Interviewer: The target is competence protein ComFB: MSGIKLINVTEEIVKGLVSFLLHGVEYQTFCHCEQCEMDVNAIVLNVLPARYVTSDETRDAVFKQMSTPEYLEEINKQIIRALHIVKQYPKHL

The starting nanobody, numbered sequentially along its chain, is: QLQLVESGGGLVQAGGSMRLSCAASRNTNFFEMGWHRQAPGKQRELVAKIFIELTMYADSVKGRFTISRDNTKNTVYLQMNSLKVEDTAVYYCAATGTSTGKEYWGQGTQVTVSS

Modelled complex:
Amino acid sequence: MSGIKLINVTEEIVKGLVSFLLHGVEYQTFCHCEQCEMDVNAIVLNVLPARYVTSDETRDAVFKQMSTPEYLEEINKQIIRALHIVKQYPKHL
Amino acid sequence: QLQLVESGGGLVQAGGSMRLSCAASRNTNFFEMGWHRQAPGKQRELVAKIFIELTMYADSVKGRFTISRDNTKNTVYLQMNSLKVEDTAVYYCAATGTSTGKEYWGQGTQVTVSS
């Protein structure tokens, strides 16, 4: 029996973009520990509206609706800001 | 479950072109999709990856290879131009779930570049 899931589509987009960027060549020197990546996710998600759904069909539809160039550019700006904050104030070390 | 099937590999002369395809068993909107390769006696290496519209390439293929996707067909492509003998490898399609970190791999397709 599969469980019903509460899914925040904003969170899925943000976590995917953060992971993609941090594991690219431009951020090889940024800390890649789980805490730093999660701190970046948290900073970004706290300034974006959540979008909760409960089905795969709605998740796919909402993802397509939200994946506009304008919104992705806004998310990218928030990611860059969050990277600078975490780099300056890491919660570990 | 996500299943990935590569196609399009084969034999090609150096300087030639080839396009690989990776068909997914379902929609991959929430996946980072990528191509990796493994030459004989070497470790598997990332070639290119794509998430939404963002792309990233290994330095060794930059300018020669292009990753793309067609979400209406659940398919990811790798266009390989100006092929070199050192591009000879088994090429694997991979998918990583953004929320789970779970990886899915195809069985691979052989690309052989002859001089």

Designer: All the structures and binding changes here are computed predictions, not measurements.

Interviewer: Give a verdict on Phe30→Leu in the binder's CDR1: tighter, looser, or the same binding?

Designer: Far looser, by prediction. Phe30 rests against the target's Glu12, Arg59 and Phe63, and with leucine there the binder has no reliable placement. A broad aromatic ring probably fills that space in a way the smaller, branched side chain cannot. The starting design remains our template, the best design so far, on which the next change is made.

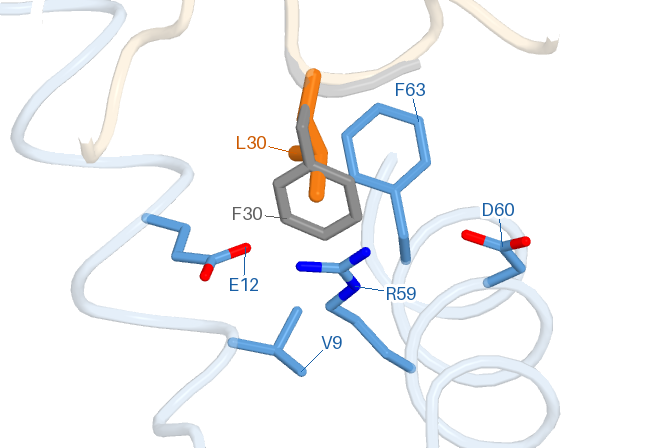
Phe30→Leu is shown with the old side chain in gray, the new one in orange, and target residues including Glu12, Arg59 and Phe63 in blue. The close-ups each come from a single predicted structure, whose polar contacts are dashed; the text counts only contacts that most of the models share.

Interviewer: Is Asn29→Arg, next door, likely to hurt the interaction?

Designer: No, it is predicted to help. Asn29 touches only the target's Phe63. Arginine keeps that contact, reaches Lys64 and forms a salt bridge with Asp60, so its length and positive charge both seem useful. Elsewhere, binder Glu53 comes against target Leu72. This variant becomes the template.

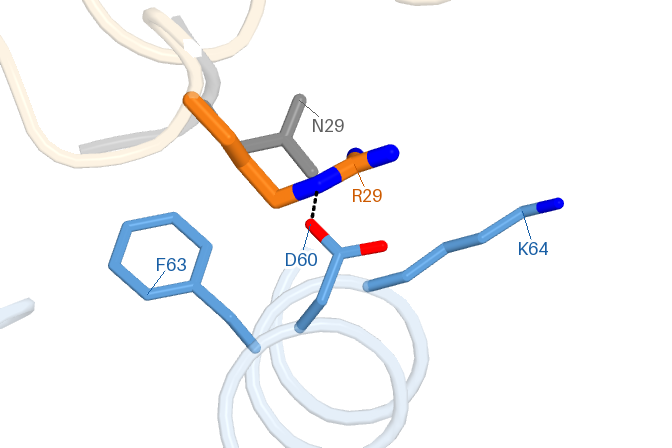
Asn29→Arg is shown with target residues Asp60, Phe63 and Lys64.

Interviewer: Does Met56→Val in CDR2 leave affinity intact?

Designer: No, predicted affinity drops. Methionine spans the target's Phe20 and Gly24, whereas valine meets only Phe20, and the contact between binder Glu53 and target Leu72 also goes. Valine is probably too short to reach the loop beyond the helix. Met56 stays.

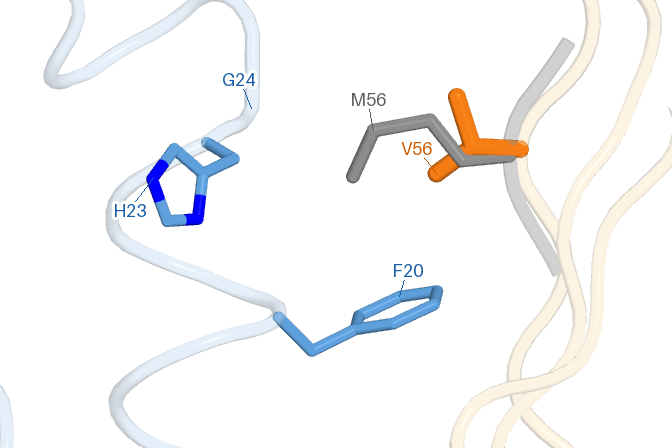
Met56→Val is shown beside the target's Phe20, His23 and Gly24.

Interviewer: Is the Glu32→Ile variant, in CDR1, worth pursuing for binding?

Designer: Yes, it is expected to bind better. Glutamate lies against the target's Phe20, an awkward place for a charge with no partner. Isoleucine offers that ring a nonpolar surface and also meets Gly16 and Ser19 on the same helix, while binder Ile52 picks up target Ser67. Ile32 joins Arg29 in the template.

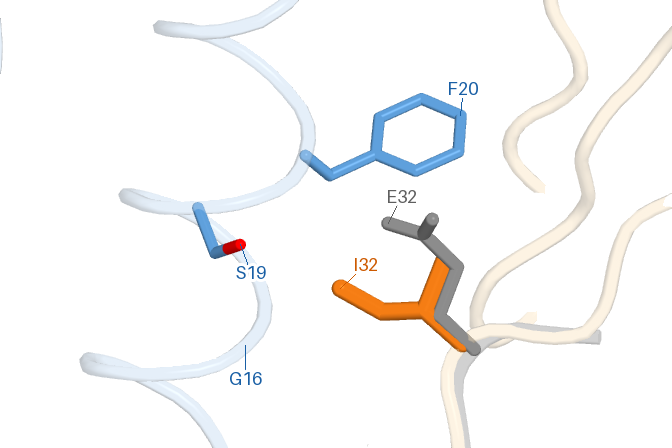
Glu32→Ile is shown with the target's Gly16, Ser19 and Phe20.

Interviewer: Would Phe51→Ser in CDR2 count as an affinity-maturing change?

Designer: No, it sharply erodes predicted affinity. Phe51 touches the target's Gly16, Leu17 and Phe20 as well as Phe63, linking two helical stretches. With serine, no dependable bound arrangement emerges, presumably because a small polar group leaves this hydrophobic space empty. The template keeps Phe51.

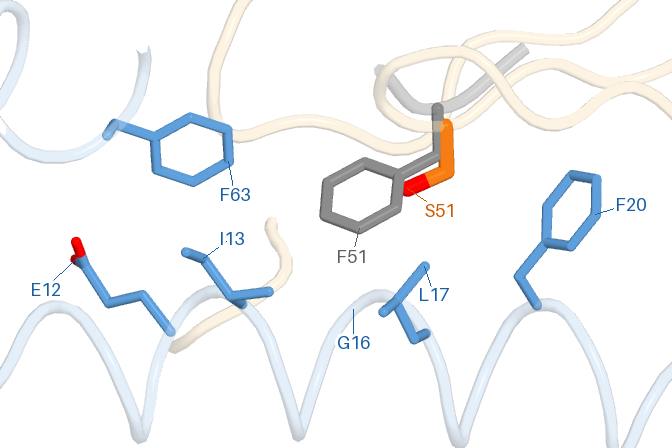
Phe51→Ser is shown among target residues including Gly16, Leu17, Phe20 and Phe63.

Interviewer: And Phe51→Asp: tighter, looser, or the same?

Designer: Much looser in the prediction, and again the binder cannot be placed with confidence. Aspartate gives up the same ring and would put a negative charge among nonpolar groups, where shedding its water is likely to be costly. The change is dropped.

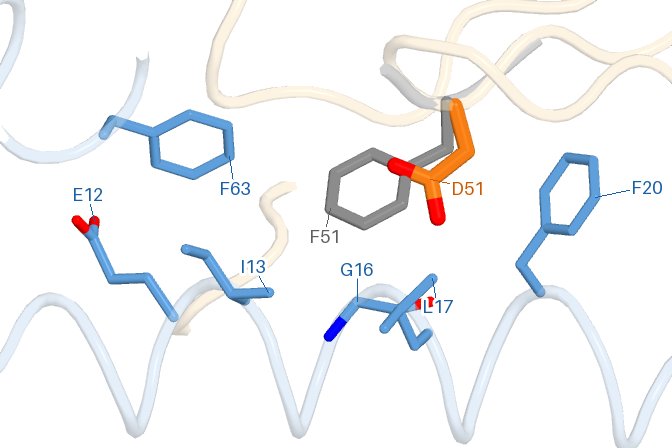
Phe51→Asp is laid onto the earlier design's pose, near the target's Gly16, Leu17, Phe20 and Phe63.

Interviewer: Is Ile50→Trp, also in CDR2, likely to harm binding?

Designer: Yes, it is predicted to. Isoleucine only grazes the target's Phe20, and tryptophan does no more. Binder Ile52 even gains a contact with target Leu17, so the contacts don't explain the loss. The bulky ring may fit poorly within the nanobody itself. Ile50 stays.

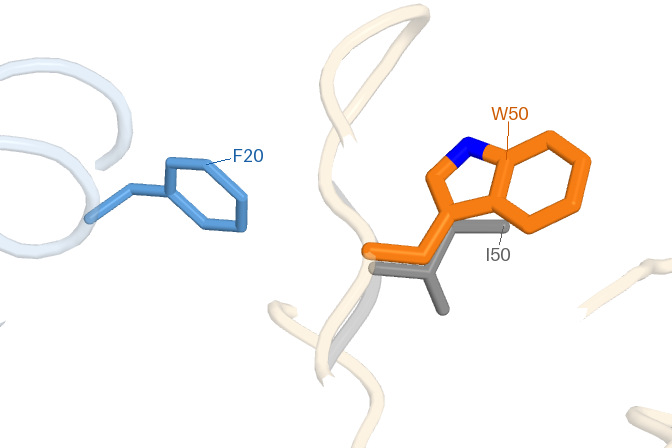
Ile50→Trp is shown with the target's Phe20.

Interviewer: Does Arg29→Lys preserve affinity?

Designer: No, computed affinity falls. Lysine retains the salt bridge to target Asp60 and the contact with Phe63, but no longer reaches Lys64. Binder Asn27 also loses its hydrogen bond to Asp60, and binder Ile52 parts from target Ser67. Positive charge alone seems insufficient, and arginine's longer reach and flat tip may matter too. We keep Arg29.

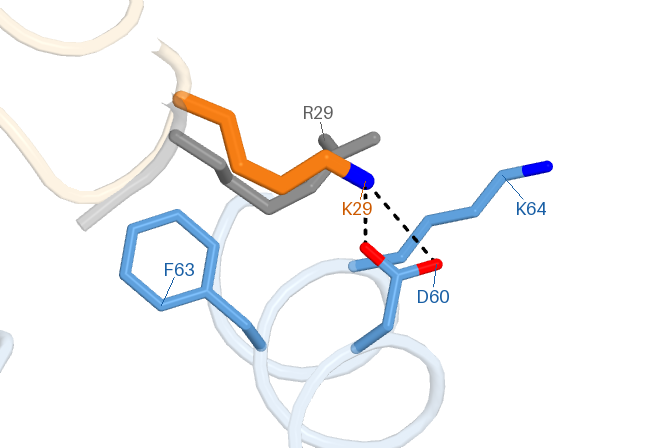
Arg29→Lys is shown beside the target's Asp60, Phe63 and Lys64.

Interviewer: Is Ile32→Thr worth pursuing?

Designer: Not for binding, which is predicted to be about the same. Threonine still touches the target's Phe20 but gives up Gly16 and Ser19, apparently at little cost. That suggests the earlier gain at this position owes more to removing glutamate than to adding those contacts. The template retains Ile32.

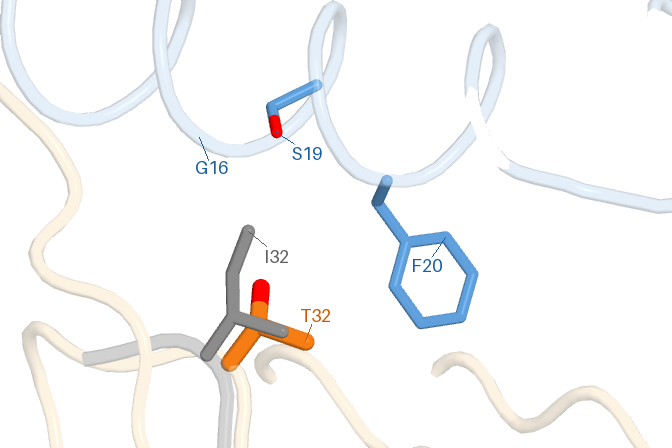
Ile32→Thr is shown with target residues Gly16, Ser19 and Phe20.

Interviewer: Would Lys49→Met in CDR2 mature affinity?

Designer: No, modelled affinity falls steeply. Lysine lies along the target's Phe20 and donates hydrogen bonds to the backbone of Phe20 and His23. Methionine touches both residues but cannot make those bonds, and binder Arg29 loses contact with target Lys64. Nonpolar contact seems a poor substitute for the amino group, so Lys49 remains.

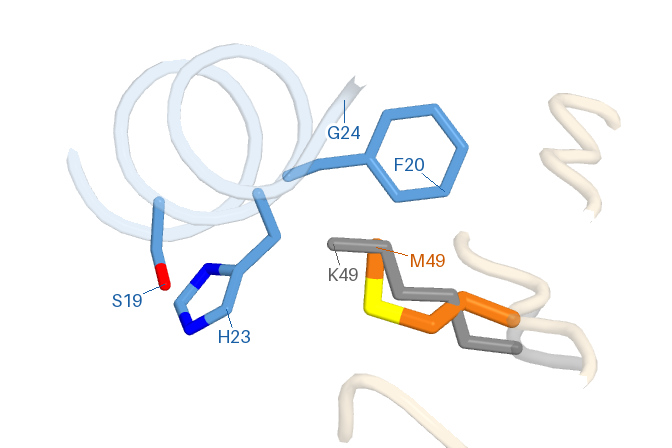
Lys49→Met is shown with the target's Ser19, Phe20, His23 and Gly24.

Interviewer: What is the verdict on Phe51→Arg?

Designer: Far looser binding is predicted, with no trustworthy pose from which to read contacts. Arginine is large, but it brings a charge to where phenylalanine meets the target's Leu17, Phe20 and Phe63. Taken with serine and aspartate, it suggests that the site needs nonpolar bulk. Phe51 stays.

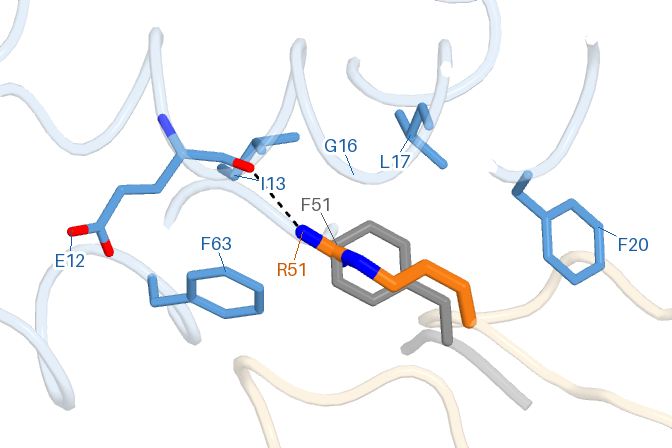
Phe51→Arg is shown among the target's Gly16, Leu17, Phe20 and Phe63.

Interviewer: Is Lys49→Thr likely to hurt the interaction?

Designer: Yes, binding is expected to weaken, though less than with methionine. Threonine keeps contact with the target's Phe20 but lacks the backbone hydrogen bonds, probably because its hydroxyl cannot reach. Both replacements lose those bonds, which supports a role for them without explaining the difference in severity. The template keeps lysine.

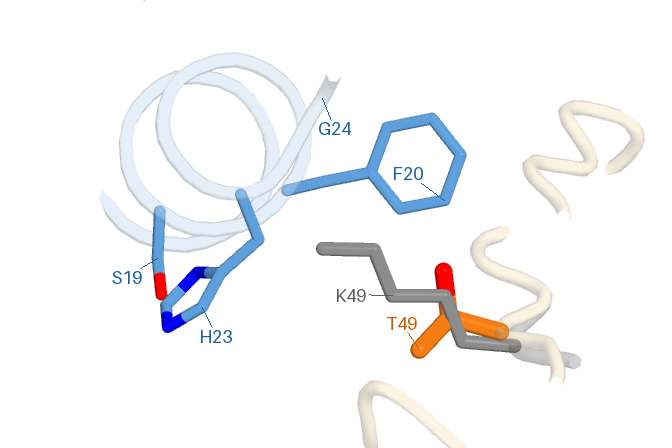
Lys49→Thr is shown beside target residues Ser19, Phe20, His23 and Gly24.

Interviewer: Does Ser99→Leu in CDR3 leave affinity where it is?

Designer: No, predicted affinity actually increases. Serine makes a hydrogen bond to the target's Glu12. Leucine trades it for packing against Ile7, Glu11 and Glu12, plus a backbone hydrogen bond to Lys15. On the binder, Phe30 also gains contact with Glu12 and Thr98 bonds to that residue's backbone, though Ile52 leaves target Ser67. Covering more surface plausibly outweighs the lost bond. Leu99 enters the template.

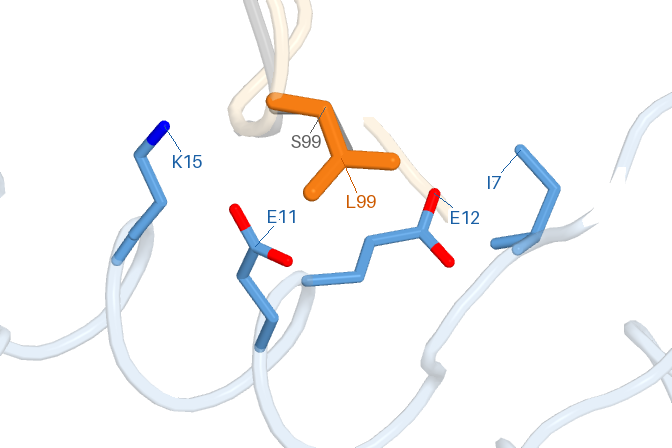
Ser99→Leu is shown with the target's Ile7, Glu11, Glu12 and Lys15.

Interviewer: Is there a binding reason to pursue Phe30→Tyr?

Designer: No, computed binding is essentially unchanged. Both rings sit against the target's Glu12, Arg59, Asp60 and Phe63, and the added hydroxyl makes no new bond. Set beside the leucine result, this points to the aromatic ring as the important feature. Phe30 stays.

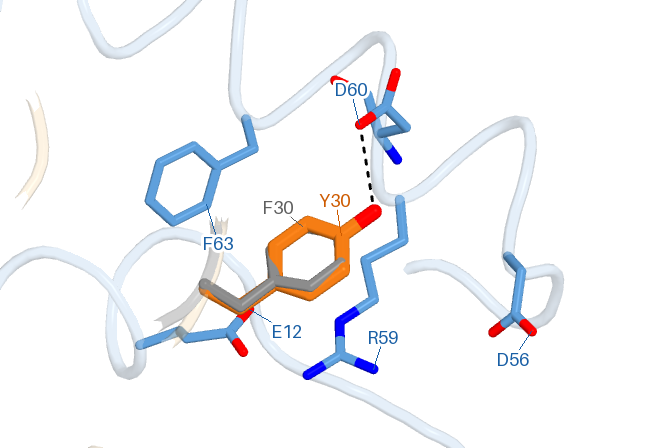
Phe30→Tyr is shown with target residues including Glu12, Arg59, Asp60 and Phe63.

Interviewer: Would Asn27→Asp in CDR1 be an affinity-maturing change?

Designer: No, it erodes predicted affinity. Asparagine hydrogen-bonds to the target's Asp60, whereas aspartate sets one negative charge beside another. Binder Arg29 also loses its packing against Asp60, Phe63 and Lys64, so the repulsion may shift the loop. A hydrogen bond gained from binder Lys49 to the backbone of target His23 apparently cannot compensate. We keep Asn27.

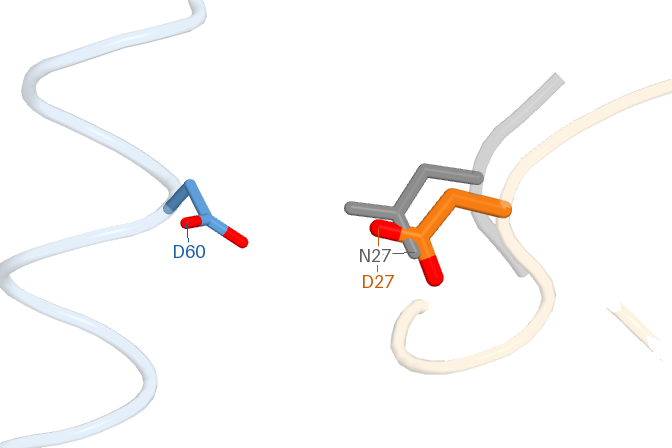
Asn27→Asp is shown beside the target's Asp60.

Interviewer: Is binding with Arg29→Tyr tighter, looser, or the same?

Designer: Looser, as modelled. Tyrosine still lies against the target's Phe63 and Lys64 but forfeits the salt bridge to Asp60. Binder Phe30 loses touch with Asp60 too, while binder Ile52 regains target Ser67. Lysine offers charge and tyrosine a flat surface, and arginine probably does better because it combines them. Arg29 stays.

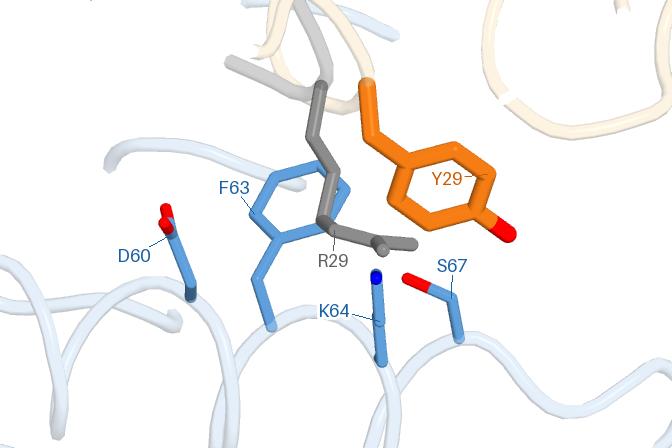
Arg29→Tyr is shown with the target's Asp60, Phe63, Lys64 and Ser67.

Interviewer: Which design ranks highest overall?

Designer: The one carrying Asn29→Arg, Glu32→Ile and Ser99→Leu. It is predicted to bind far better than the start, with a confidently modelled interface. Its sequence is: QLQLVESGGGLVQAGGSMRLSCAASRNTRFFIMGWHRQAPGKQRELVAKIFIELTMYADSVKGRFTISRDNTKNTVYLQMNSLKVEDTAVYYCAATGTLTGKEYWGQGTQVTVSS

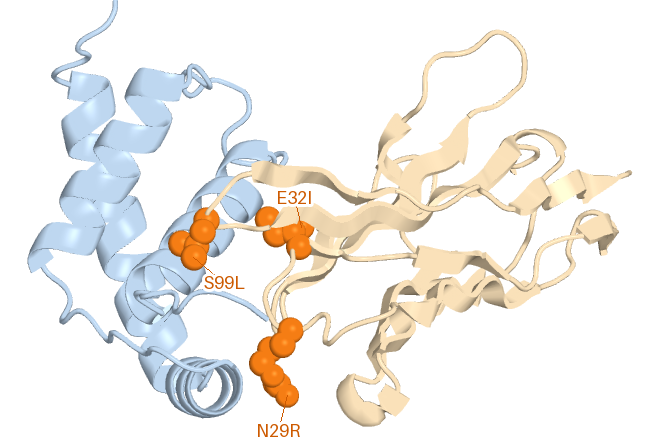
The whole final complex is shown with the target in pale blue, the binder in pale orange, and the side chains that differ from the start as orange spheres.

Interviewer: So what does this target want from a binder?

Designer: The predictions favor nonpolar cover for its Phe20 and Phe63, centered on the binder's Phe51 and an aromatic ring at position 30, either phenylalanine or tyrosine. Around those, they favor an uncharged isoleucine or threonine at 32, the reach of methionine at 56, and leucine at 99 extending toward the target's Ile7.

Among polar residues, they favor Asn27 and Arg29 as partners for the target's Asp60. They also favor Lys49, perhaps for its hydrogen bonds to the target's backbone, although these do not appear in the final model.

They argue against small or charged residues at binder position 51, losing the ring at 30, acidic side chains at 27 or 32, and tryptophan at 50. Even conservative swaps call for care, since lysine at 29 and valine at 56 keep the general chemistry yet lose both contacts and predicted affinity.